User: The target is a large polyvalent protein associated domain-containing protein, or possibly one domain of it: MSNKKLRIVHYPQIGAKPFEVEAGNLQEARLLYNTLADYDLFHYENRIKPDYANTTVVEEWSEEDKEWVGWSDDKTGIDDINEYFEFIKEEER

The starting binder is a nanobody: QVQLVESGGGLVQAGGSLRLSCAASGFTFIILNMAWYRQAPGKEREWVAAIDVIYNHAKYADSVKGRFTISRDNAKNTVYLQMNSLKPEDTAVYYCYVRSLGHYWGQGTQVTVSA

Backbone model:
Amino acid sequence: MSNKKLRIVHYPQIGAKPFEVEAGNLQEARLLYNTLADYDLFHYENRIKPDYANTTVVEEWSEEDKEWVGWSDDKTGIDDINEYFEFIKEEER
Amino acid sequence: QVQLVESGGGLVQAGGSLRLSCAASGFTFIILNMAWYRQAPGKEREWVAAIDVIYNHAKYADSVKGRFTISRDNAKNTVYLQMNSLKPEDTAVYYCYVRSLGHYWGQGTQVTVSA
């Protein structure tokens, strides 16, 4: 059971209300992060939406501050979920 | 043409204060996160503080919590680190960090806290 609340926040356009989905762990967060970003790109490339001005972020719940914050690794400060998984993969070699 | 211009470092006695600034320019994509890191001689670079640009929420490493304050000026894309109650162990090169589509680092500014 995860001790840390995580979510993905996806902004499909500048000024749009973000789409939010919770993740149960960092691996789930990575999958959701990549899927939402790729799906948005698919919409643009297939002319389902007229422009491409999106962002997708991973957030964590701060119990200390009682607020969602941008996710980052507590030791390294890495704030990119894909970079983080590459980092831990390199450390296990 | 992305530029991160750091300033405000220097020499200060223990118990003193300094304010670091980092002016960010040349970004064509939204800035998501701004942060400060530091590296003391012979040590690994460590995260100090970050501010979430979307929610404007600040977060601190345990070692500086209560003494340092991160803030930013939306109009100028500038992030600040107010450092109070400085200790010799705060001595380091302080680096500005910005997350946008990519990861951007400043050149660093030296902070030296004498006993």
């Amino acid at each position: 059971m995860s001790n840390k609340k995580l979510r993905i926040v996806h902004y499909p356009q500048i000024g749009a209300k973000p789409f939010e989905v919770e993740a149960g762990n960092l691996q789930e967060a990575r999958l959701l992060y990549n899927t939402l970003a790729d799906y948005d790109l698919f919409h643009y490339e297939n002319r389902i939406k007229p422009d491409y001005a999106n962002t997708t972020v991973v957030e964590e719940w701060s119990e200390e501050d009682k607020e969602w914050v941008g996710w980052s690794d507590d030791k390294t400060g890495i704030d990119d979920i894909n970079e983080y998984f590459e980092f831990i993969k390199e450390e296990e070699r | 043409q992305v530029q991160l211009v750091e300033s405000g470092g220097g020499l200060v006695q223990a118990g003193g204060s300094l304010r670091l600034s980092c002016a960010a320019s040349g970004f064509t994509f939204i800035i998501l996160n701004m942060a400060w890191y530091r590296q003391a001689p012979g040590k690994e670079r460590e995260w100090v503080a970050a501010i979430d640009v979307i929610y404007n929420h600040a977060k601190y490493a345990d070692s500086v919590k209560g003494r340092f304050t991160i803030s930013r000026d939306n109009a100028k894309n500038t992030v600040y680190l107010q450092m109070n109650s400085l200790k010799p162990e705060d001595t380091a090169v302080y680096y500005c960090y910005v997350r946008s589509l990519g990861h951007y680092w400043g050149q660093g500014t030296q902070v030296t806290v004498s006993a």

Where do they meet?

Advisor: The nanobody lies across target strands carrying Tyr11, Val57 and Glu59, and reaches an acidic stretch at Asp79, Asp80 and Glu83. Numbering is sequential along each chain, with no antibody scheme. Every structure and binding effect here is computed, not measured, however plausible it seems.

User: Predict how tyrosine in place of the binder's Leu32 affects engagement. This CDR1 leucine rests on target Val57.

Advisor: Engagement is predicted to weaken, so the start stays the best design so far. No reliable pose emerges, which leaves the cause open.

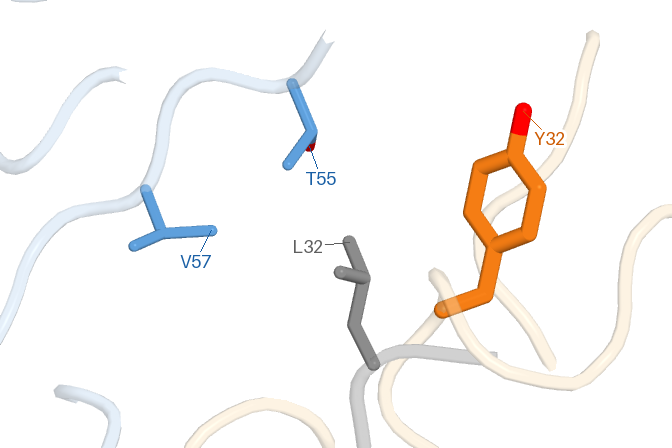
Tyrosine in place of Leu32 near target Thr55 and Val57, with the old side chain gray, the new one orange and target residues blue. Dashes in these pictures mark polar contacts in a single prediction; the text goes by what most predictions agree on, which may be fewer bonds.

User: What about binding with tyrosine in place of Phe29 and aspartate in place of Asn33? In CDR1, Phe29 touches target Thr55 and Asn33 hydrogen-bonds to target Asp79.

Advisor: Predicted binding is reduced, and the pair is dropped. The pose is uncertain, though aspartate beside the target's Asp79 could be repelled.

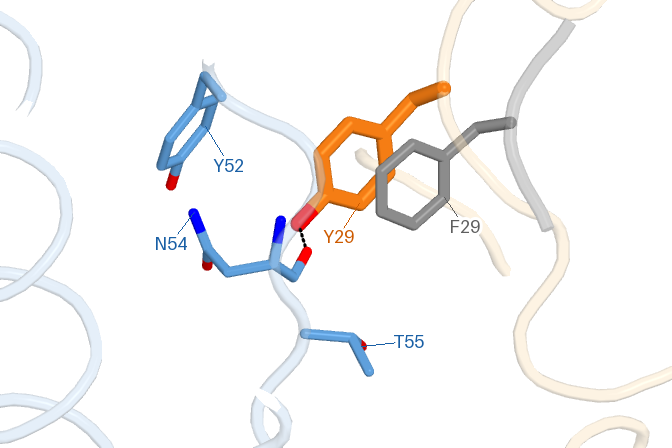
Tyrosine in place of Phe29, with target Tyr52, Asn54 and Thr55.

User: How does recognition change with arginine in place of Tyr55 and serine in place of Leu101? Tyr55 in CDR2 hydrogen-bonds to target Glu59; Leu101 in CDR3 has no steady contact.

Advisor: Modelled recognition improves, and both swaps carry forward. Arg55 forms a salt bridge with target Glu59, bonds to the Trp68 backbone and touches Val69, while Ser101 makes no steady contact. The charge pair may outweigh repulsion from nearby target Arg7, but this design cannot separate the swaps.

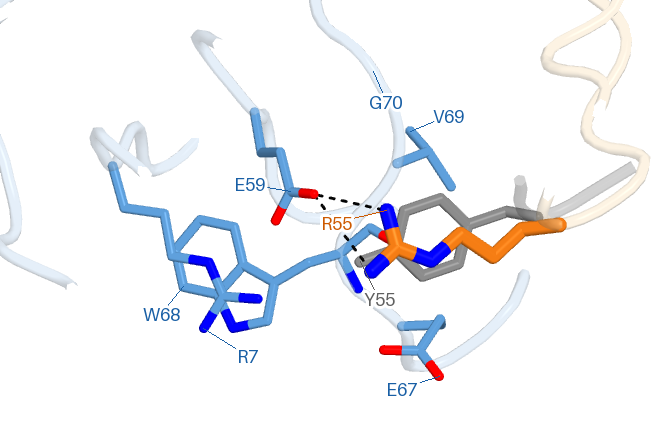
Arginine in place of Tyr55 near target Arg7, Glu59 and Trp68, with the old binder laid onto the new pose.

User: What do tryptophan in place of Ile30 and lysine in place of His103 do to engagement? Ile30 in CDR1 makes no lasting contact; His103 in CDR3 leans on target Asp80.

Advisor: Stronger engagement is expected, making this the best design so far. Trp30 covers target Tyr11 and Ile14, and Lys103 forms salt bridges with Asp80 and Glu83. Both hydrophobic burial and charge pairing could contribute.

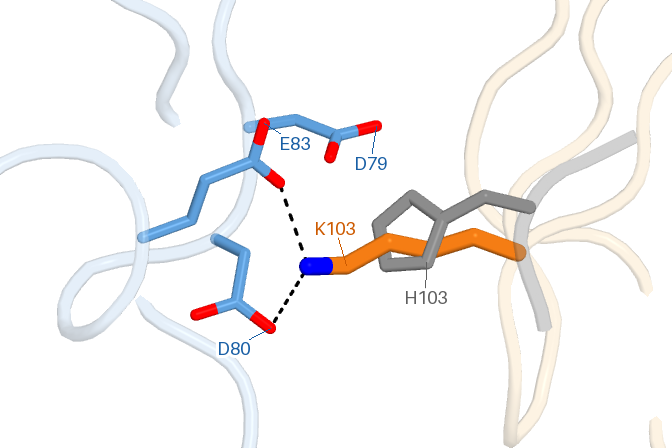
Lysine in place of His103, with target Asp79, Asp80 and Glu83.

User: And binding with glycine in place of Phe29, which now touches target Ile14 and Thr55?

Advisor: Predicted binding is enhanced, and glycine is kept. It has no steady contact itself, but the binder's Trp30 gains target Asn54 and a hydrogen bond to the Ala53 backbone. Extra room or flexibility probably lets the tryptophan settle.

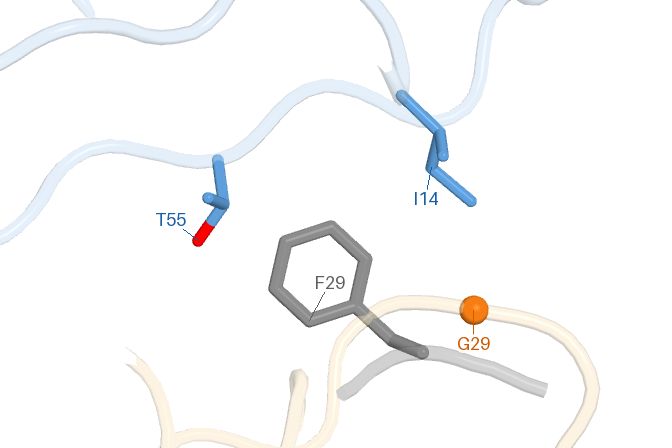
Glycine in place of Phe29, with target Ile14 and Thr55.

User: How is recognition altered by leucine in place of Arg55, which pairs with target Glu59 and touches Val69?

Advisor: It worsens sharply in the prediction, so arginine stays. Leucine touches both target residues but offers the Glu59 carboxylate no polar partner, a likely cost.

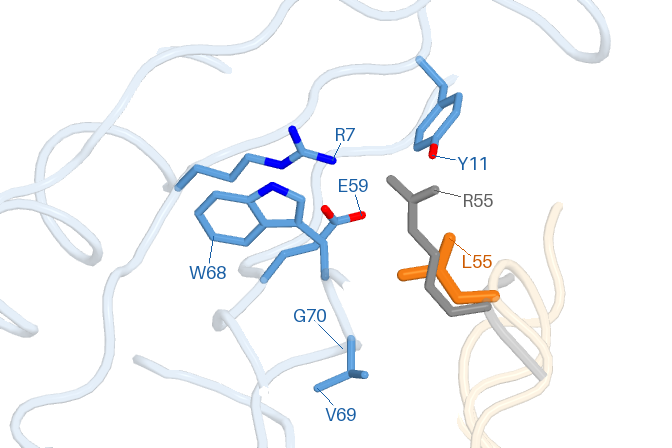
Leucine in place of Arg55, with target Arg7, Glu59 and Val69.

User: Predict engagement with phenylalanine in place of Leu32 and glutamate in place of Lys103. Leu32 contacts target Val57; Lys103 bridges Asp80 and Glu83.

Advisor: Probably much weaker, so neither is kept. Phe32 reaches target Thr55 and Val57, while the binder's Trp30 loses several contacts. Glu103 trades its salt bridges for a like charge near target Glu83. Crowding and repulsion may both matter.

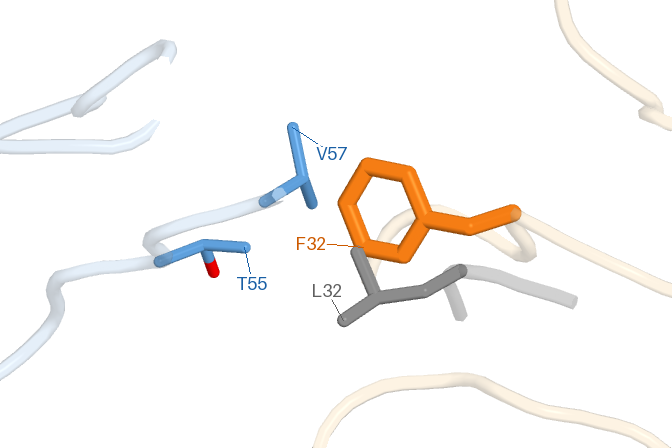
Phenylalanine in place of Leu32, with target Thr55 and Val57.

User: Summarise binding with isoleucine in place of Leu32 and glutamate in place of Arg99. Leu32 meets target Val57; Arg99 in CDR3 pairs with target Asp79 and Asp80 and hydrogen-bonds to Tyr33.

Advisor: Computed binding falls steeply, and both are discarded. There is no dependable pose. An acid facing two aspartates is a plausible cause, though isoleucine may share the blame.

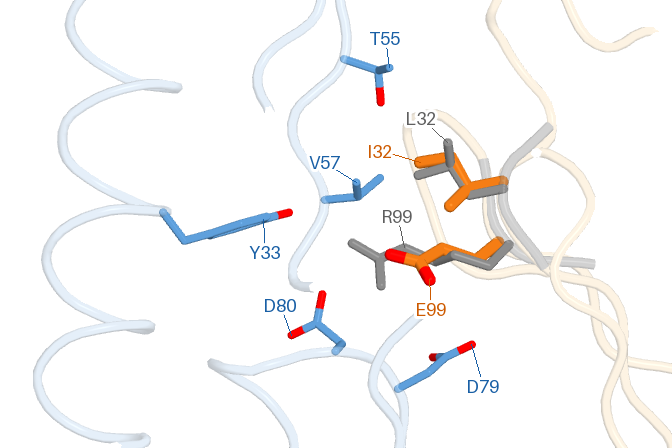
Glutamate in place of Arg99 and isoleucine in place of Leu32, with target Val57, Asp79 and Asp80.

User: How does recognition respond to valine in place of Ile54 and phenylalanine in place of Tyr97? Ile54 in CDR2 sits against target Tyr11; Tyr97 in CDR3 hydrogen-bonds to target Asp79.

Advisor: It is predicted to be far worse, so both originals stay. The shorter valine only grazes target Tyr11 and Glu59, and phenylalanine, lacking the hydroxyl, loses Asp79. The binder's Leu32 and Asn33 also lose contacts, suggesting wider loosening.

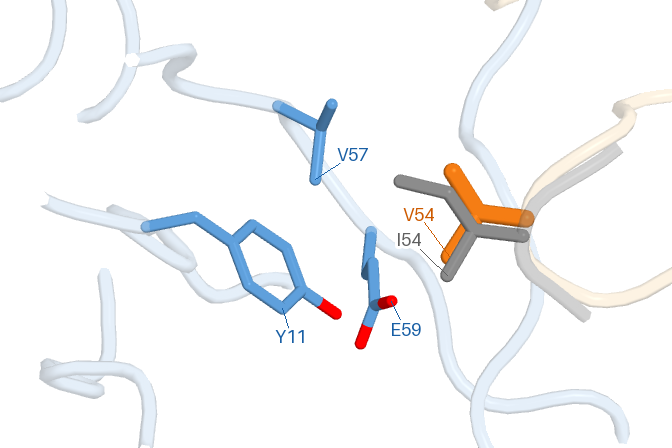
Valine in place of Ile54, with target Tyr11, Val57 and Glu59.

User: What of engagement with phenylalanine in place of Tyr97 again, plus arginine in place of Lys59? That CDR2 lysine pairs with target Glu60 and Asp74 and bonds to Ser72.

Advisor: Probably little change, and the best design so far stands. Arg59 keeps those partners, while Phe97 again loses target Asp79. This points toward valine in the previous loss, unless arginine compensates here.

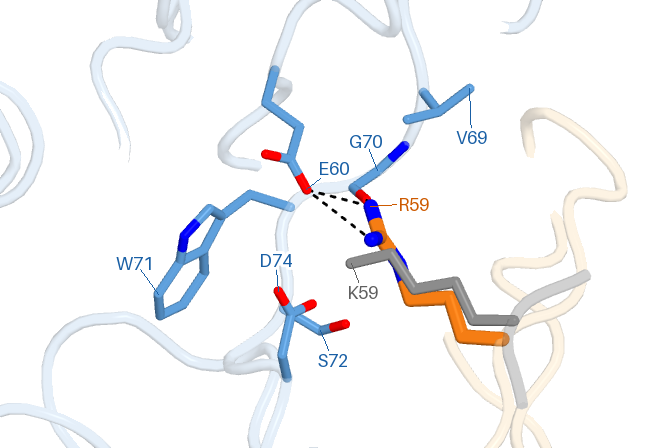
Arginine in place of Lys59, with target Glu60, Ser72 and Asp74.

User: And binding with glutamine in place of Arg55, the partner of target Glu59?

Advisor: Greatly reduced binding is predicted, so arginine remains. Glutamine touches target Glu67 and Val69 but misses Glu59, and the binder's Ile54 loses target Tyr11. Polarity alone seems insufficient.

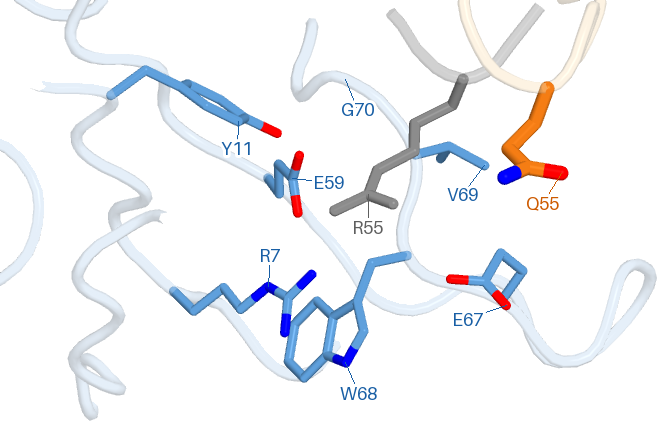
Glutamine in place of Arg55, with target Glu59, Glu67 and Val69.

User: How does recognition fare with serine in place of Leu32 and proline in place of Lys103? The originals contact target Val57 and the Asp80–Glu83 pair, respectively.

Advisor: Modelled recognition worsens greatly, and neither carries forward. Serine loses target Val57, and proline just brushes Glu83. Lost hydrophobic contact and lost charge could each be responsible.

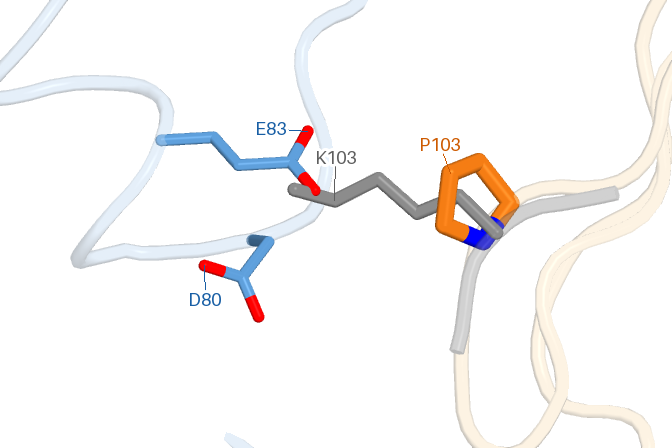
Proline in place of Lys103, with target Asp80 and Glu83.

User: Predict engagement for tyrosine in place of Arg99, which binds target Tyr33, Asp79 and Asp80.

Advisor: Probably far weaker, so Arg99 stays. Tyrosine lies against both aspartates without the salt bridges or hydrogen bonds. Filling the space apparently cannot replace them.

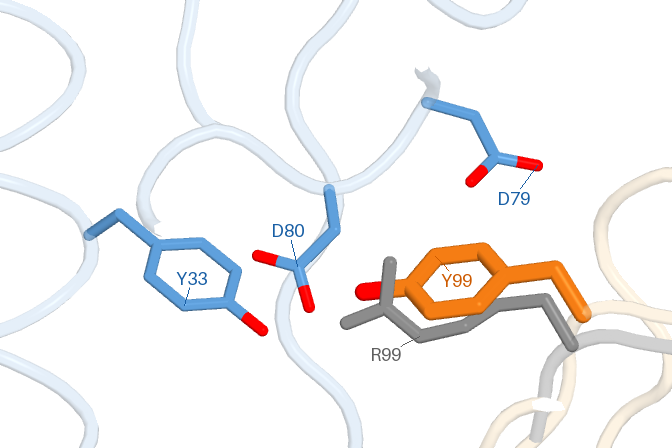
Tyrosine in place of Arg99, with target Tyr33, Asp79 and Asp80.

User: What happens to binding with isoleucine in place of Trp30 and arginine in place of Asn33? Trp30 spans target Tyr11, Ile14 and Ala53 through Thr55; Asn33 bonds to target Asp79.

Advisor: Predicted binding drops heavily, and the pair is set aside. Arg33 gains a salt bridge with target Asp79, but Ile30 retains only Ile14. Losing the broad ring may be the cost, though arginine's effect isn't isolated.

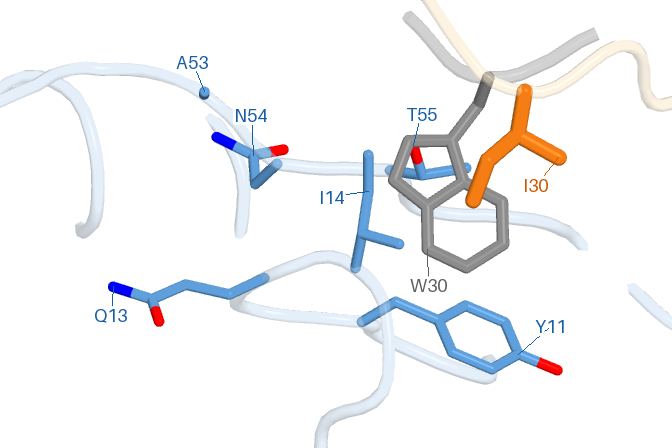
Isoleucine in place of Trp30, with target Tyr11, Ile14, Ala53, Asn54 and Thr55.

User: How is recognition affected by arginine in place of Ile54 and proline in place of Arg99? Ile54 contacts target Tyr11, and Arg99 holds Asp79 and Asp80.

Advisor: It is expected to worsen markedly, so both are dropped. No trustworthy pose shows why, but proline removes a positive charge and may distort CDR3.

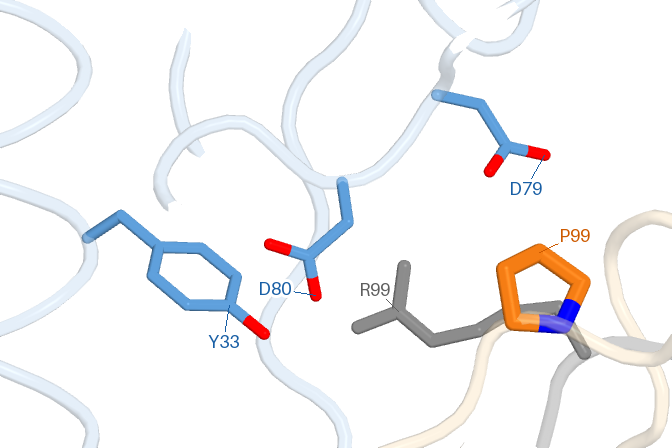
Proline in place of Arg99, with target Tyr33, Asp79 and Asp80.

User: And engagement with asparagine in place of Lys103, which bridges target Asp80 and Glu83?

Advisor: Probably weaker, so lysine stays. Asparagine hydrogen-bonds to target Glu83 but loses Asp80. A short neutral side chain seems only a partial substitute.

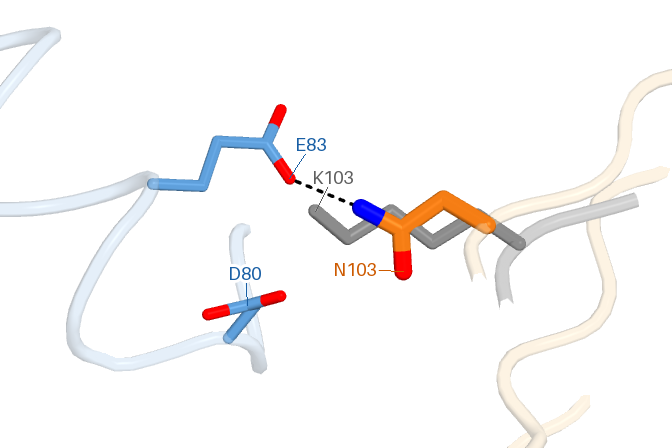
Asparagine in place of Lys103, with target Asp80 and Glu83.

User: Summarise binding with tyrosine in place of Leu32 and histidine in place of Arg99. Leu32 touches target Val57; Arg99 engages Tyr33, Asp79 and Asp80.

Advisor: Computed binding is much reduced, and neither is retained. Tyr32 bonds to target Thr55 and His99 to Asp79, but Arg99's salt bridges vanish and the binder's Trp30 loses contacts. Those losses likely outweigh the gains.

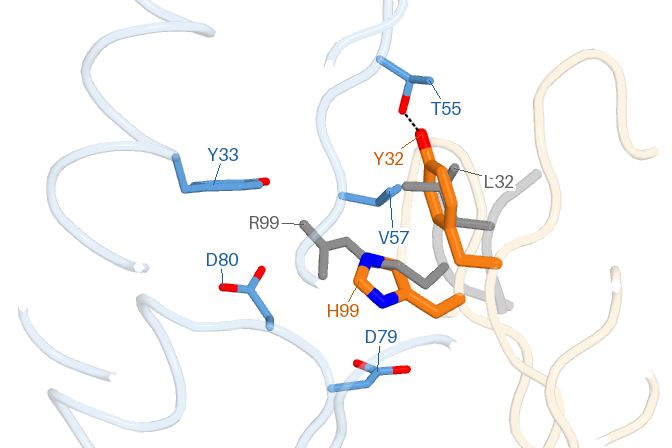
Histidine in place of Arg99 and tyrosine in place of Leu32, with target Thr55, Val57, Asp79 and Asp80.

User: How does recognition change with tyrosine in place of Arg55 and histidine in place of Lys103? These starting residues would replace the partners of target Glu59, Asp80 and Glu83.

Advisor: Predicted recognition worsens, so arginine and lysine remain. Hydrogen bonds to those acids replace the salt bridges, apparently less effectively. Tyrosine's bond to target Glu59 may explain why this loss is milder than with leucine or glutamine.

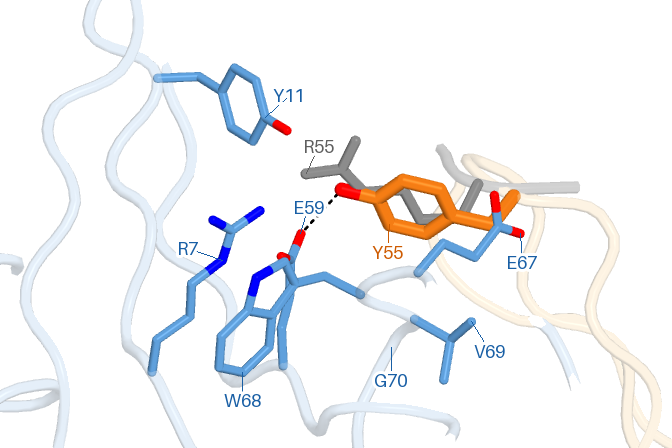
Tyrosine in place of Arg55, with target Glu59, Trp68 and Val69.

User: Predict engagement for methionine in place of Asp52, a CDR2 residue bonded to the backbone of target Gly70.

Advisor: Probably about the same, so aspartate stays. Methionine loses that bond but touches target Gly70, Ser72 and Asp79, while the binder's Tyr97 loses Asp79. Gains and losses may cancel.

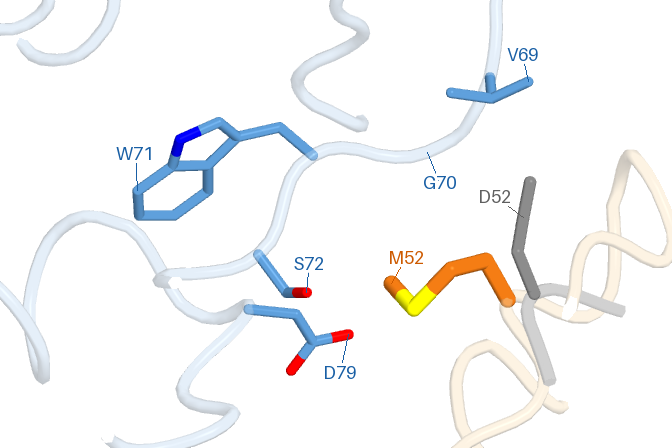
Methionine in place of Asp52, with target Gly70, Ser72 and Asp79.

User: Which design is best overall?

Advisor: The one carrying Gly29, Trp30, Arg55, Ser101 and Lys103, with a confidently modelled interface and far better predicted binding than the start: QVQLVESGGGLVQAGGSLRLSCAASGFTGWILNMAWYRQAPGKEREWVAAIDVIRNHAKYADSVKGRFTISRDNAKNTVYLQMNSLKPEDTAVYYCYVRSSGKYWGQGTQVTVSA

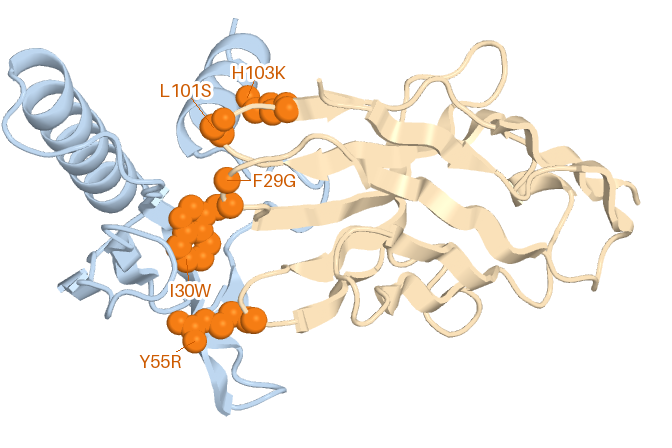
The whole final complex, target pale blue and binder pale orange, with side chains that differ from the start as orange spheres.

User: What does this target want from a binder?

Advisor: The predictions favor positive side chains facing its acids: Arg55 at target Glu59, Arg99 at Asp79 and Asp80, Lys103 at Asp80 and Glu83, and lysine or arginine at binder position 59 for Glu60 and Asp74. They also favor a broad Trp30 over target Tyr11 and Ile14, with glycine beside it at 29, and retaining Leu32 against target Val57 and Ile54 against Tyr11. Binder position 52, and perhaps 97, looks more tolerant. They argue against removing or reversing the charge at binder positions 55, 99 and 103, and, less certainly, against shrinking 30 or 54, replacing Leu32, or putting an acid at 33.